Student: One residue of this site has no side chain at all: a glycine in a strand, with valines and a leucine nearby. The target is the archaeal large ribosomal subunit protein eL33, and the binder is a nanobody.

Target sequence: MVYAMRAVIVSFRRSGNNQYERYALIRIDGVEDYKSAHKYIGRKVIWIHPRTRTRIHGKIIRVHGKNGIVLASFRRGLPGQALGTSVELR

Starting nanobody: DVQLVESGGGVVQPGGSLRLSCVASGYTGSFLYMGWYRQAPGKEREKVAHIGLLGTTEYADSAKGRFTISRDESKNTVYLQMNSLRPEDTAAYYCRALGSRTYRFYWGQGTLVTVSS

Predicted structure:
Amino acid sequence: MVYAMRAVIVSFRRSGNNQYERYALIRIDGVEDYKSAHKYIGRKVIWIHPRTRTRIHGKIIRVHGKNGIVLASFRRGLPGQALGTSVELR
Amino acid sequence: DVQLVESGGGVVQPGGSLRLSCVASGYTGSFLYMGWYRQAPGKEREKVAHIGLLGTTEYADSAKGRFTISRDESKNTVYLQMNSLRPEDTAAYYCRALGSRTYRFYWGQGTLVTVSS
């Protein structure tokens, strides 16, 4: 809301093989419709493990639905505890 | 209709403690995270602490070591225990939550914390 860079992992893609842990749905603060979300396609995201500080890089690849949710593809699978945690937008 | 209601704010001397509570109502399901932001007069709203559904906590540097966030799943409630309070902690404190079914952010109305002698 105050910062457009606040983004949170809200779900993982569940269909298919283990590669779906690499795909995550992200809620970006202040982004609530398709038009606003479309501007983020191609943006880099980084998930940082809260304890180990390990960085996992990814990219927003498409809009998911009509309420501003985006899909990101990460270089490695995210741990389940990433659900509900922040990502950096670059 | 979802409501987040904060309580526990007040006036306290430096070095004192306060415990803030935020109760969520009107939501079916869990929150992916709940947390606290604050806004001092003339400043931007800033993160204080967040706690995720699985218990993962995140703290701003200004809060580490002094503030502790916790949640009670059975009551859809989040708490902020604030110890060793300083005048610069004076602010309106806002509860925030992210709904697990809606994927929407919700804000509370705020509770005022004043730290002064």

Tutor: That glycine is the target's Gly84, with numbering sequential along each chain and no antibody scheme applied. All structures and binding effects here are model predictions, and experiments might show something different. Each mutant is compared with the template, the best design up to that point.

Student: What does L53I do, in the nanobody's CDR2?

Tutor: It is predicted to improve binding. Leu53 has no lasting contact with the target, whereas Ile53 rests against the target's Leu83. Branching closer to the backbone probably puts its hydrocarbon where Leu83 can meet it. Elsewhere, the binder's Tyr37 trades a hydrogen bond to the target's Arg6 for one to the Met5 backbone, and the binder's Arg96 is no longer near the like charge of Arg6. This mutant becomes the template.

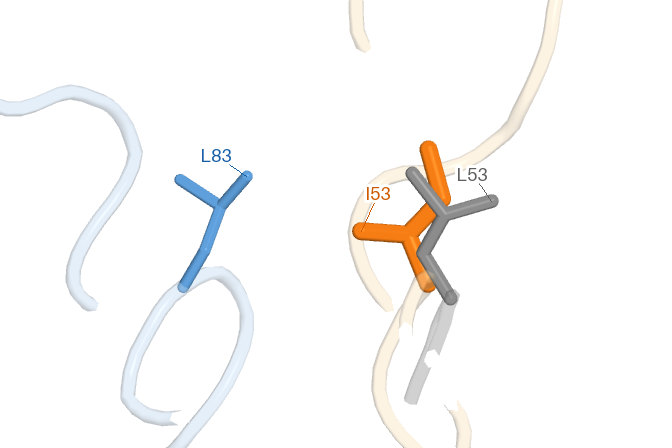
L53I beside the target's Leu83, with the old side chain in gray, the new one in orange and target residues in blue. Only one of the repeated predictions is pictured each time, with dashes for its possible hydrogen bonds; the text follows the consensus of the predictions, so the two can differ.

Student: And G52L, one position earlier?

Tutor: That mutant is a poorer predicted binder. The binder's Gly52 only grazes the target's Gly84, and with leucine there the nanobody has no reliable placement on the target. I infer that the gap is too tight for leucine, though there are no new contacts to check that against. The template stands.

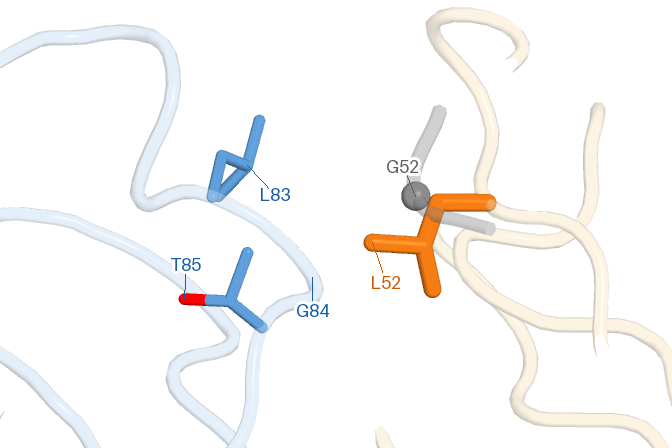
G52L with the target's Leu83, Gly84 and Thr85.

Student: What happens with Y103D in CDR3?

Tutor: It is predicted to be severely damaging, so Tyr103 stays. The tyrosine lies against the target's Val10 and Ile69, while its backbone hydrogen-bonds to Arg27. With aspartate, the predicted complex becomes uncertain. A short, charged side chain is probably a poor substitute for a broad ring over those hydrophobic residues, even with an arginine nearby.

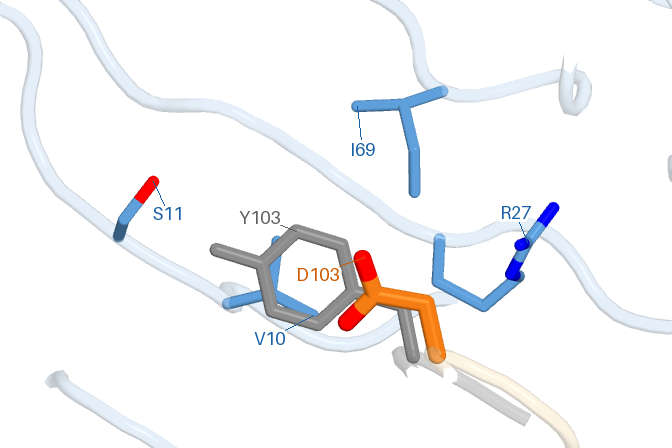
Y103D with the target's Val10, Ser11, Arg27 and Ile69.

Student: How does G52K fare?

Tutor: It comes out far behind in the prediction and is dropped. Where glycine brushes the target's Gly84, lysine leaves no dependable binding arrangement. It may crowd the same narrow space as leucine, while adding a charge that is costly to shield from water.

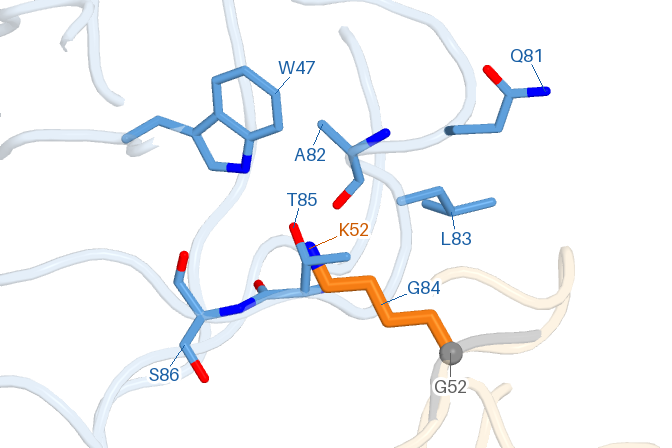
G52K laid onto the earlier design's pose, with the target's Trp47 and the stretch from Gln81 to Ser86.

Student: What about T56S, further along CDR2?

Tutor: It is predicted to be tolerated, with about the same result as the template. Thr56 touches the target's Pro50 and Thr85 and hydrogen-bonds to the Gln81 backbone. Serine, lacking the methyl group, retains only the Pro50 contact. The lost interactions seem to contribute little, but nothing is gained, so threonine remains.

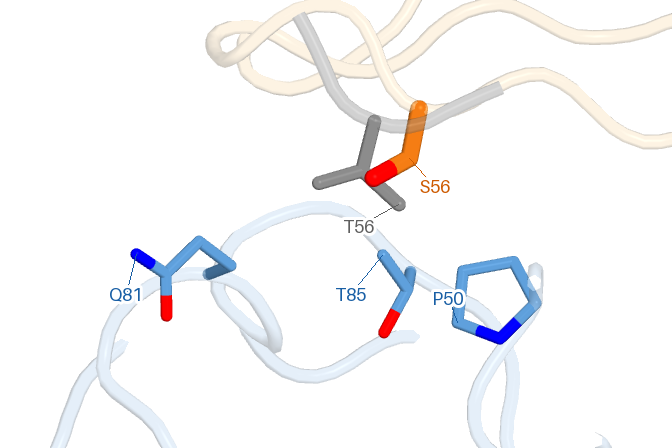
T56S with the target's Pro50, Gln81 and Thr85.

Student: What comes of Y33Q in CDR1?

Tutor: It is predicted to boost binding greatly. Tyr33 hardly reaches the target's Gly84, but Gln33 hydrogen-bonds to that residue's backbone and fits against Val8. A glycine leaves its backbone accessible, and a slim, flexible side chain ending in an amide plausibly reaches it better than a rigid ring. The binder's His50 also gains a hydrogen bond to the target's Ser86, while Tyr37 loses its bond to Met5. The template now carries L53I/Y33Q.

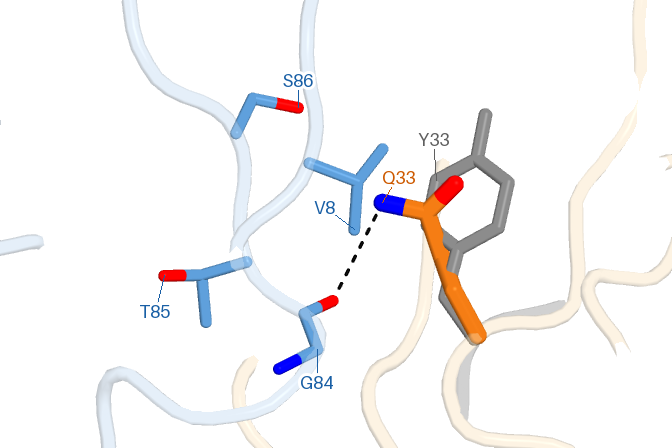
Y33Q with the target's Val8, Gly84, Thr85 and Ser86.

Student: And L32N, right beside it?

Tutor: This change is predicted to impair binding. Leu32 nestles against the target's Val10 and Leu83. Asn32 replaces that packing with a hydrogen bond to the Val10 backbone, and the binder's Gln33 and Leu98 pick up contacts with Gly84 and Val10, respectively. These apparently fail to repay the loss of leucine between hydrophobic partners, so a new hydrogen bond is not automatically a gain. Leu32 is kept.

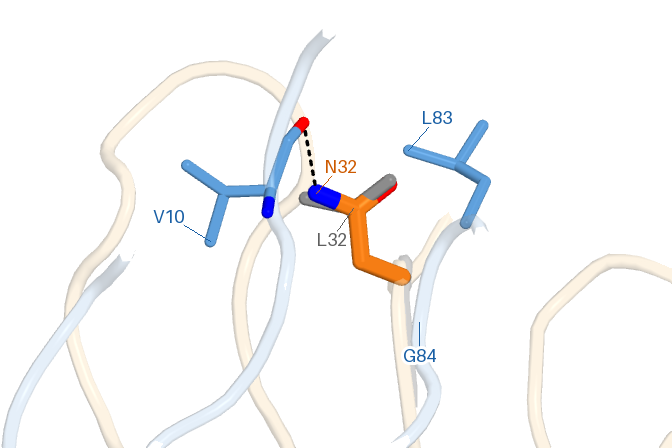
L32N with the target's Val10, Leu83 and Gly84.

Student: Where does T56I land?

Tutor: About level with the template in the prediction. Isoleucine keeps threonine's contacts with the target's Pro50 and Thr85. Having no hydroxyl, it gives up the hydrogen bond to the Gln81 backbone and simply leans on that residue, as the binder's Leu54 now does too. The extra packing brings no clear advantage, and the change is not adopted.

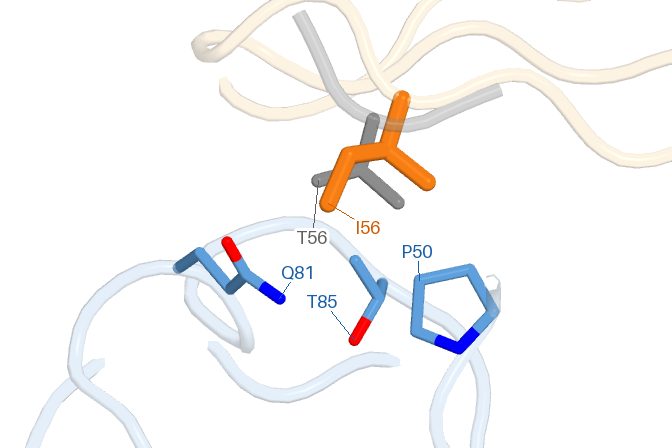
T56I with the target's Pro50, Gln81 and Thr85.

Student: What does L54N do in that same loop?

Tutor: Predicted binding is essentially unchanged. Leu54 only skims the target's Gly80 and Gln81, in a helical segment. Asn54 makes a hydrogen bond to the Gly80 backbone, while the binder's Thr56 loses its own to Gln81. The two may offset each other, or neither may matter much. Leucine stays.

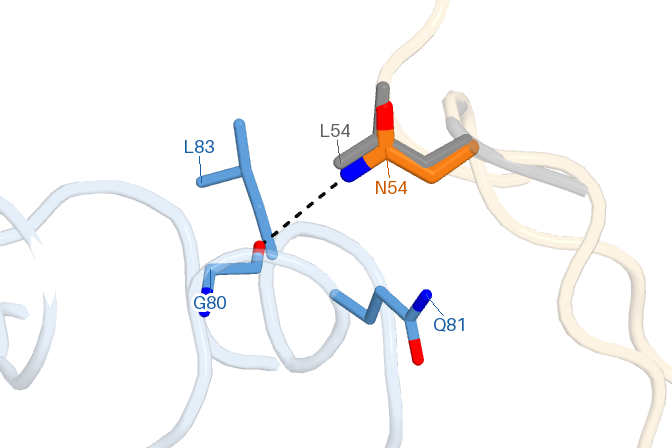
L54N with the target's Gly80, Gln81 and Leu83.

Student: How about G52S?

Tutor: That mutant is a better predicted binder. Serine sits snugly against the target's Gly84, which glycine only grazes, although the binder's Thr56 loses its hydrogen bond to the Gln81 backbone. Taken with leucine and lysine, this suggests a gap with room for a very small side chain and little more. The template becomes L53I/Y33Q/G52S.

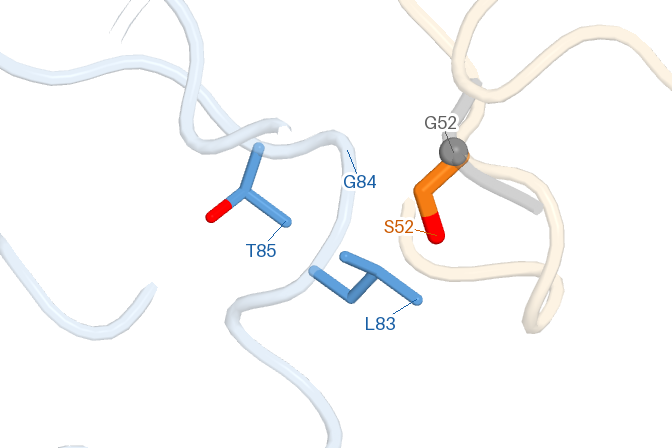
G52S with the target's Leu83, Gly84 and Thr85.

Student: And L54N on this new template?

Tutor: Again it makes no real difference in the prediction, and it is left out. Here Leu54 does rest on the target's Gln81, whereas Asn54 merely brushes Gly80, Gln81 and Leu83, without the hydrogen bond it forms in the earlier template. Different contacts with a similar outcome suggest that little depends on this side chain.

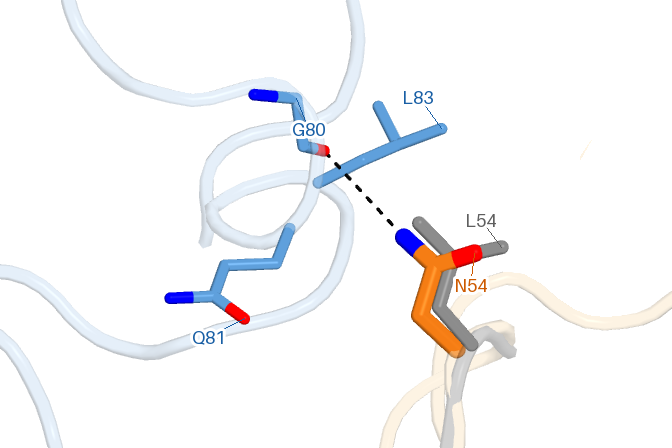
L54N in the Ser52 template, with the target's Gly80, Gln81 and Leu83.

Student: What is the effect of Q33L?

Tutor: It is predicted to diminish binding. Leucine preserves the contact with the target's Val8, but its side chain cannot hydrogen-bond to the Gly84 backbone. The binder's Thr56 regains its bond to the Gln81 backbone, which does not make up the difference. Since both tyrosine and leucine lack the Gly84 bond and trail glutamine, that bond likely accounts for part of glutamine's advantage. Gln33 is retained.

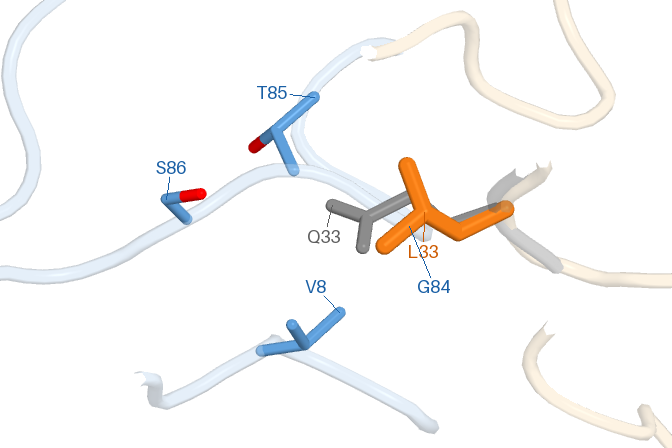
Q33L with the target's Val8, Gly84, Thr85 and Ser86.

Student: What about S52D?

Tutor: It is a much poorer predicted binder, so serine stays. The close fit of Ser52 against the target's Gly84 gives way to a complex with no trustworthy arrangement. Aspartate is only modestly larger, but it would press a negative charge toward the target's backbone, probably with too little room for water. Both size and charge could be at fault.

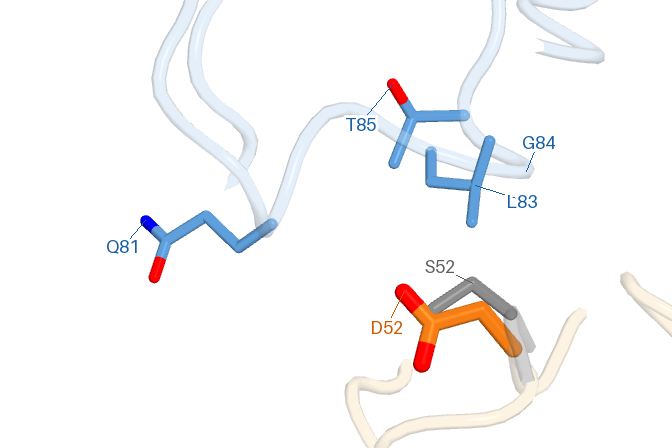
S52D with the target's Gln81, Leu83, Gly84 and Thr85.

Student: How does L54A turn out?

Tutor: It is predicted to be tolerated, neither helping nor hurting noticeably. Leucine's contact with the target's Gln81 disappears, and alanine finds no consistent partner. Removing most of the side chain at so little cost supports the idea that position 54 is peripheral. The template keeps Leu54.

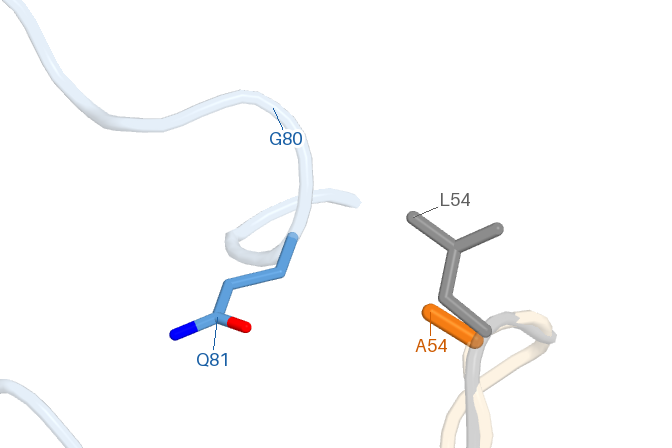
L54A with the target's Gly80 and Gln81.

Student: And the same substitution in CDR3, L98A?

Tutor: That is predicted to impair binding sharply, and it is discarded. Leu98 lies against the target's Val8, while alanine is too short to keep steady contact with the target. The likely cost is a gap over a hydrophobic strand residue. Compare position 54: the same truncation has a very different predicted price depending on which surface the leucine covers.

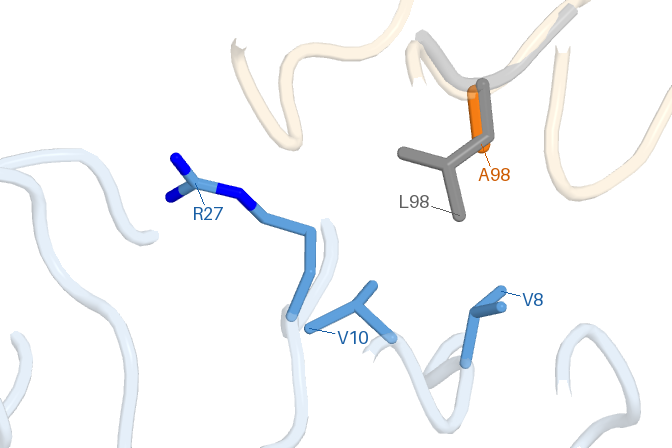
L98A with the target's Val8, Val10 and Arg27.

Student: What does T56S do now that Ser52 is present?

Tutor: It comes out roughly even in the prediction, as before. In this template, Thr56 touches the target's Pro50 and Thr85 without the hydrogen bond to Gln81. Serine keeps Pro50 and lets go of Thr85, so the Thr85 contact from this position appears dispensable. The template is unchanged.

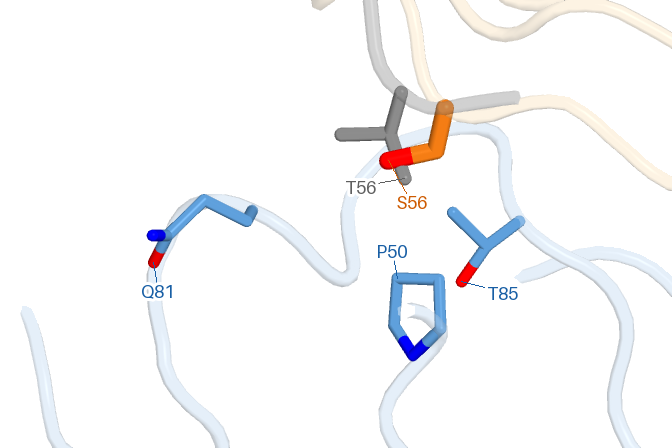
T56S in the Ser52 template, with the target's Pro50, Gln81 and Thr85.

Student: And T56Y?

Tutor: Predicted binding stays about where it is, so Thr56 remains. The ring keeps the contact with the target's Pro50, loses Thr85 and reaches Arg51 and Gln81. Meanwhile, the binder's Lys47 comes near the like charge of the target's Arg6. With serine, isoleucine and tyrosine all matching threonine, position 56 probably lies at a roomy edge of the interface.

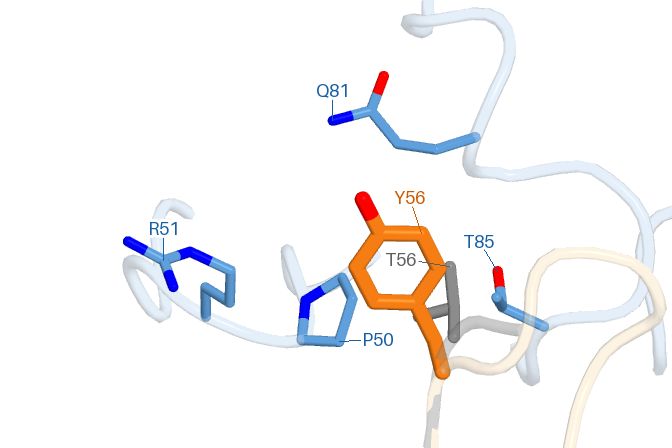
T56Y with the target's Pro50, Arg51, Gln81 and Thr85.

Student: Which design is best overall?

Tutor: The one carrying Y33Q/G52S/L53I. It is a far better predicted binder than the starting nanobody, and its interface is modelled with confidence.

Final nanobody: DVQLVESGGGVVQPGGSLRLSCVASGYTGSFLQMGWYRQAPGKEREKVAHISILGTTEYADSAKGRFTISRDESKNTVYLQMNSLRPEDTAAYYCRALGSRTYRFYWGQGTLVTVSS

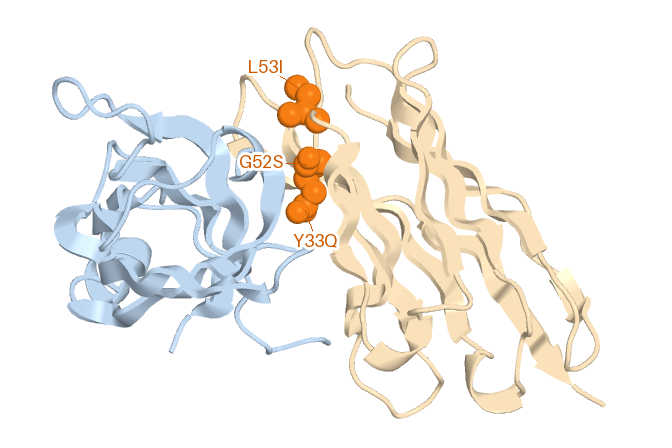
The whole final complex, with the target in pale blue, the binder in pale orange and the side chains that differ from the start as orange spheres.

Student: So what does this target want from a binder?

Tutor: The predictions favor hydrophobic cover for the target's Val8, Val10, Ile69 and Leu83. The binder supplies it with Leu32, Ile53, Leu98 and the ring of Tyr103. At the target's Gly84, they favor a side chain that can hydrogen-bond to the backbone, as Gln33 does, together with a very small, uncharged one at position 52, where serine does best of those tried.

Other binder residues contribute contacts but are never varied, so their importance is untested. Phe105 lies against the target's Val8, Arg27 and Asp29, Arg96 forms a salt bridge with Asp29, and Glu58 touches Thr85 and hydrogen-bonds to Ser86. Binder positions 54 and 56 accept varied side chains with little predicted effect.

The predictions argue against bulk or charge at binder position 52, against losing the glutamine amide at 33, and against trading the hydrophobic side chains at 32, 98 and 103 for polar, tiny or charged ones, respectively.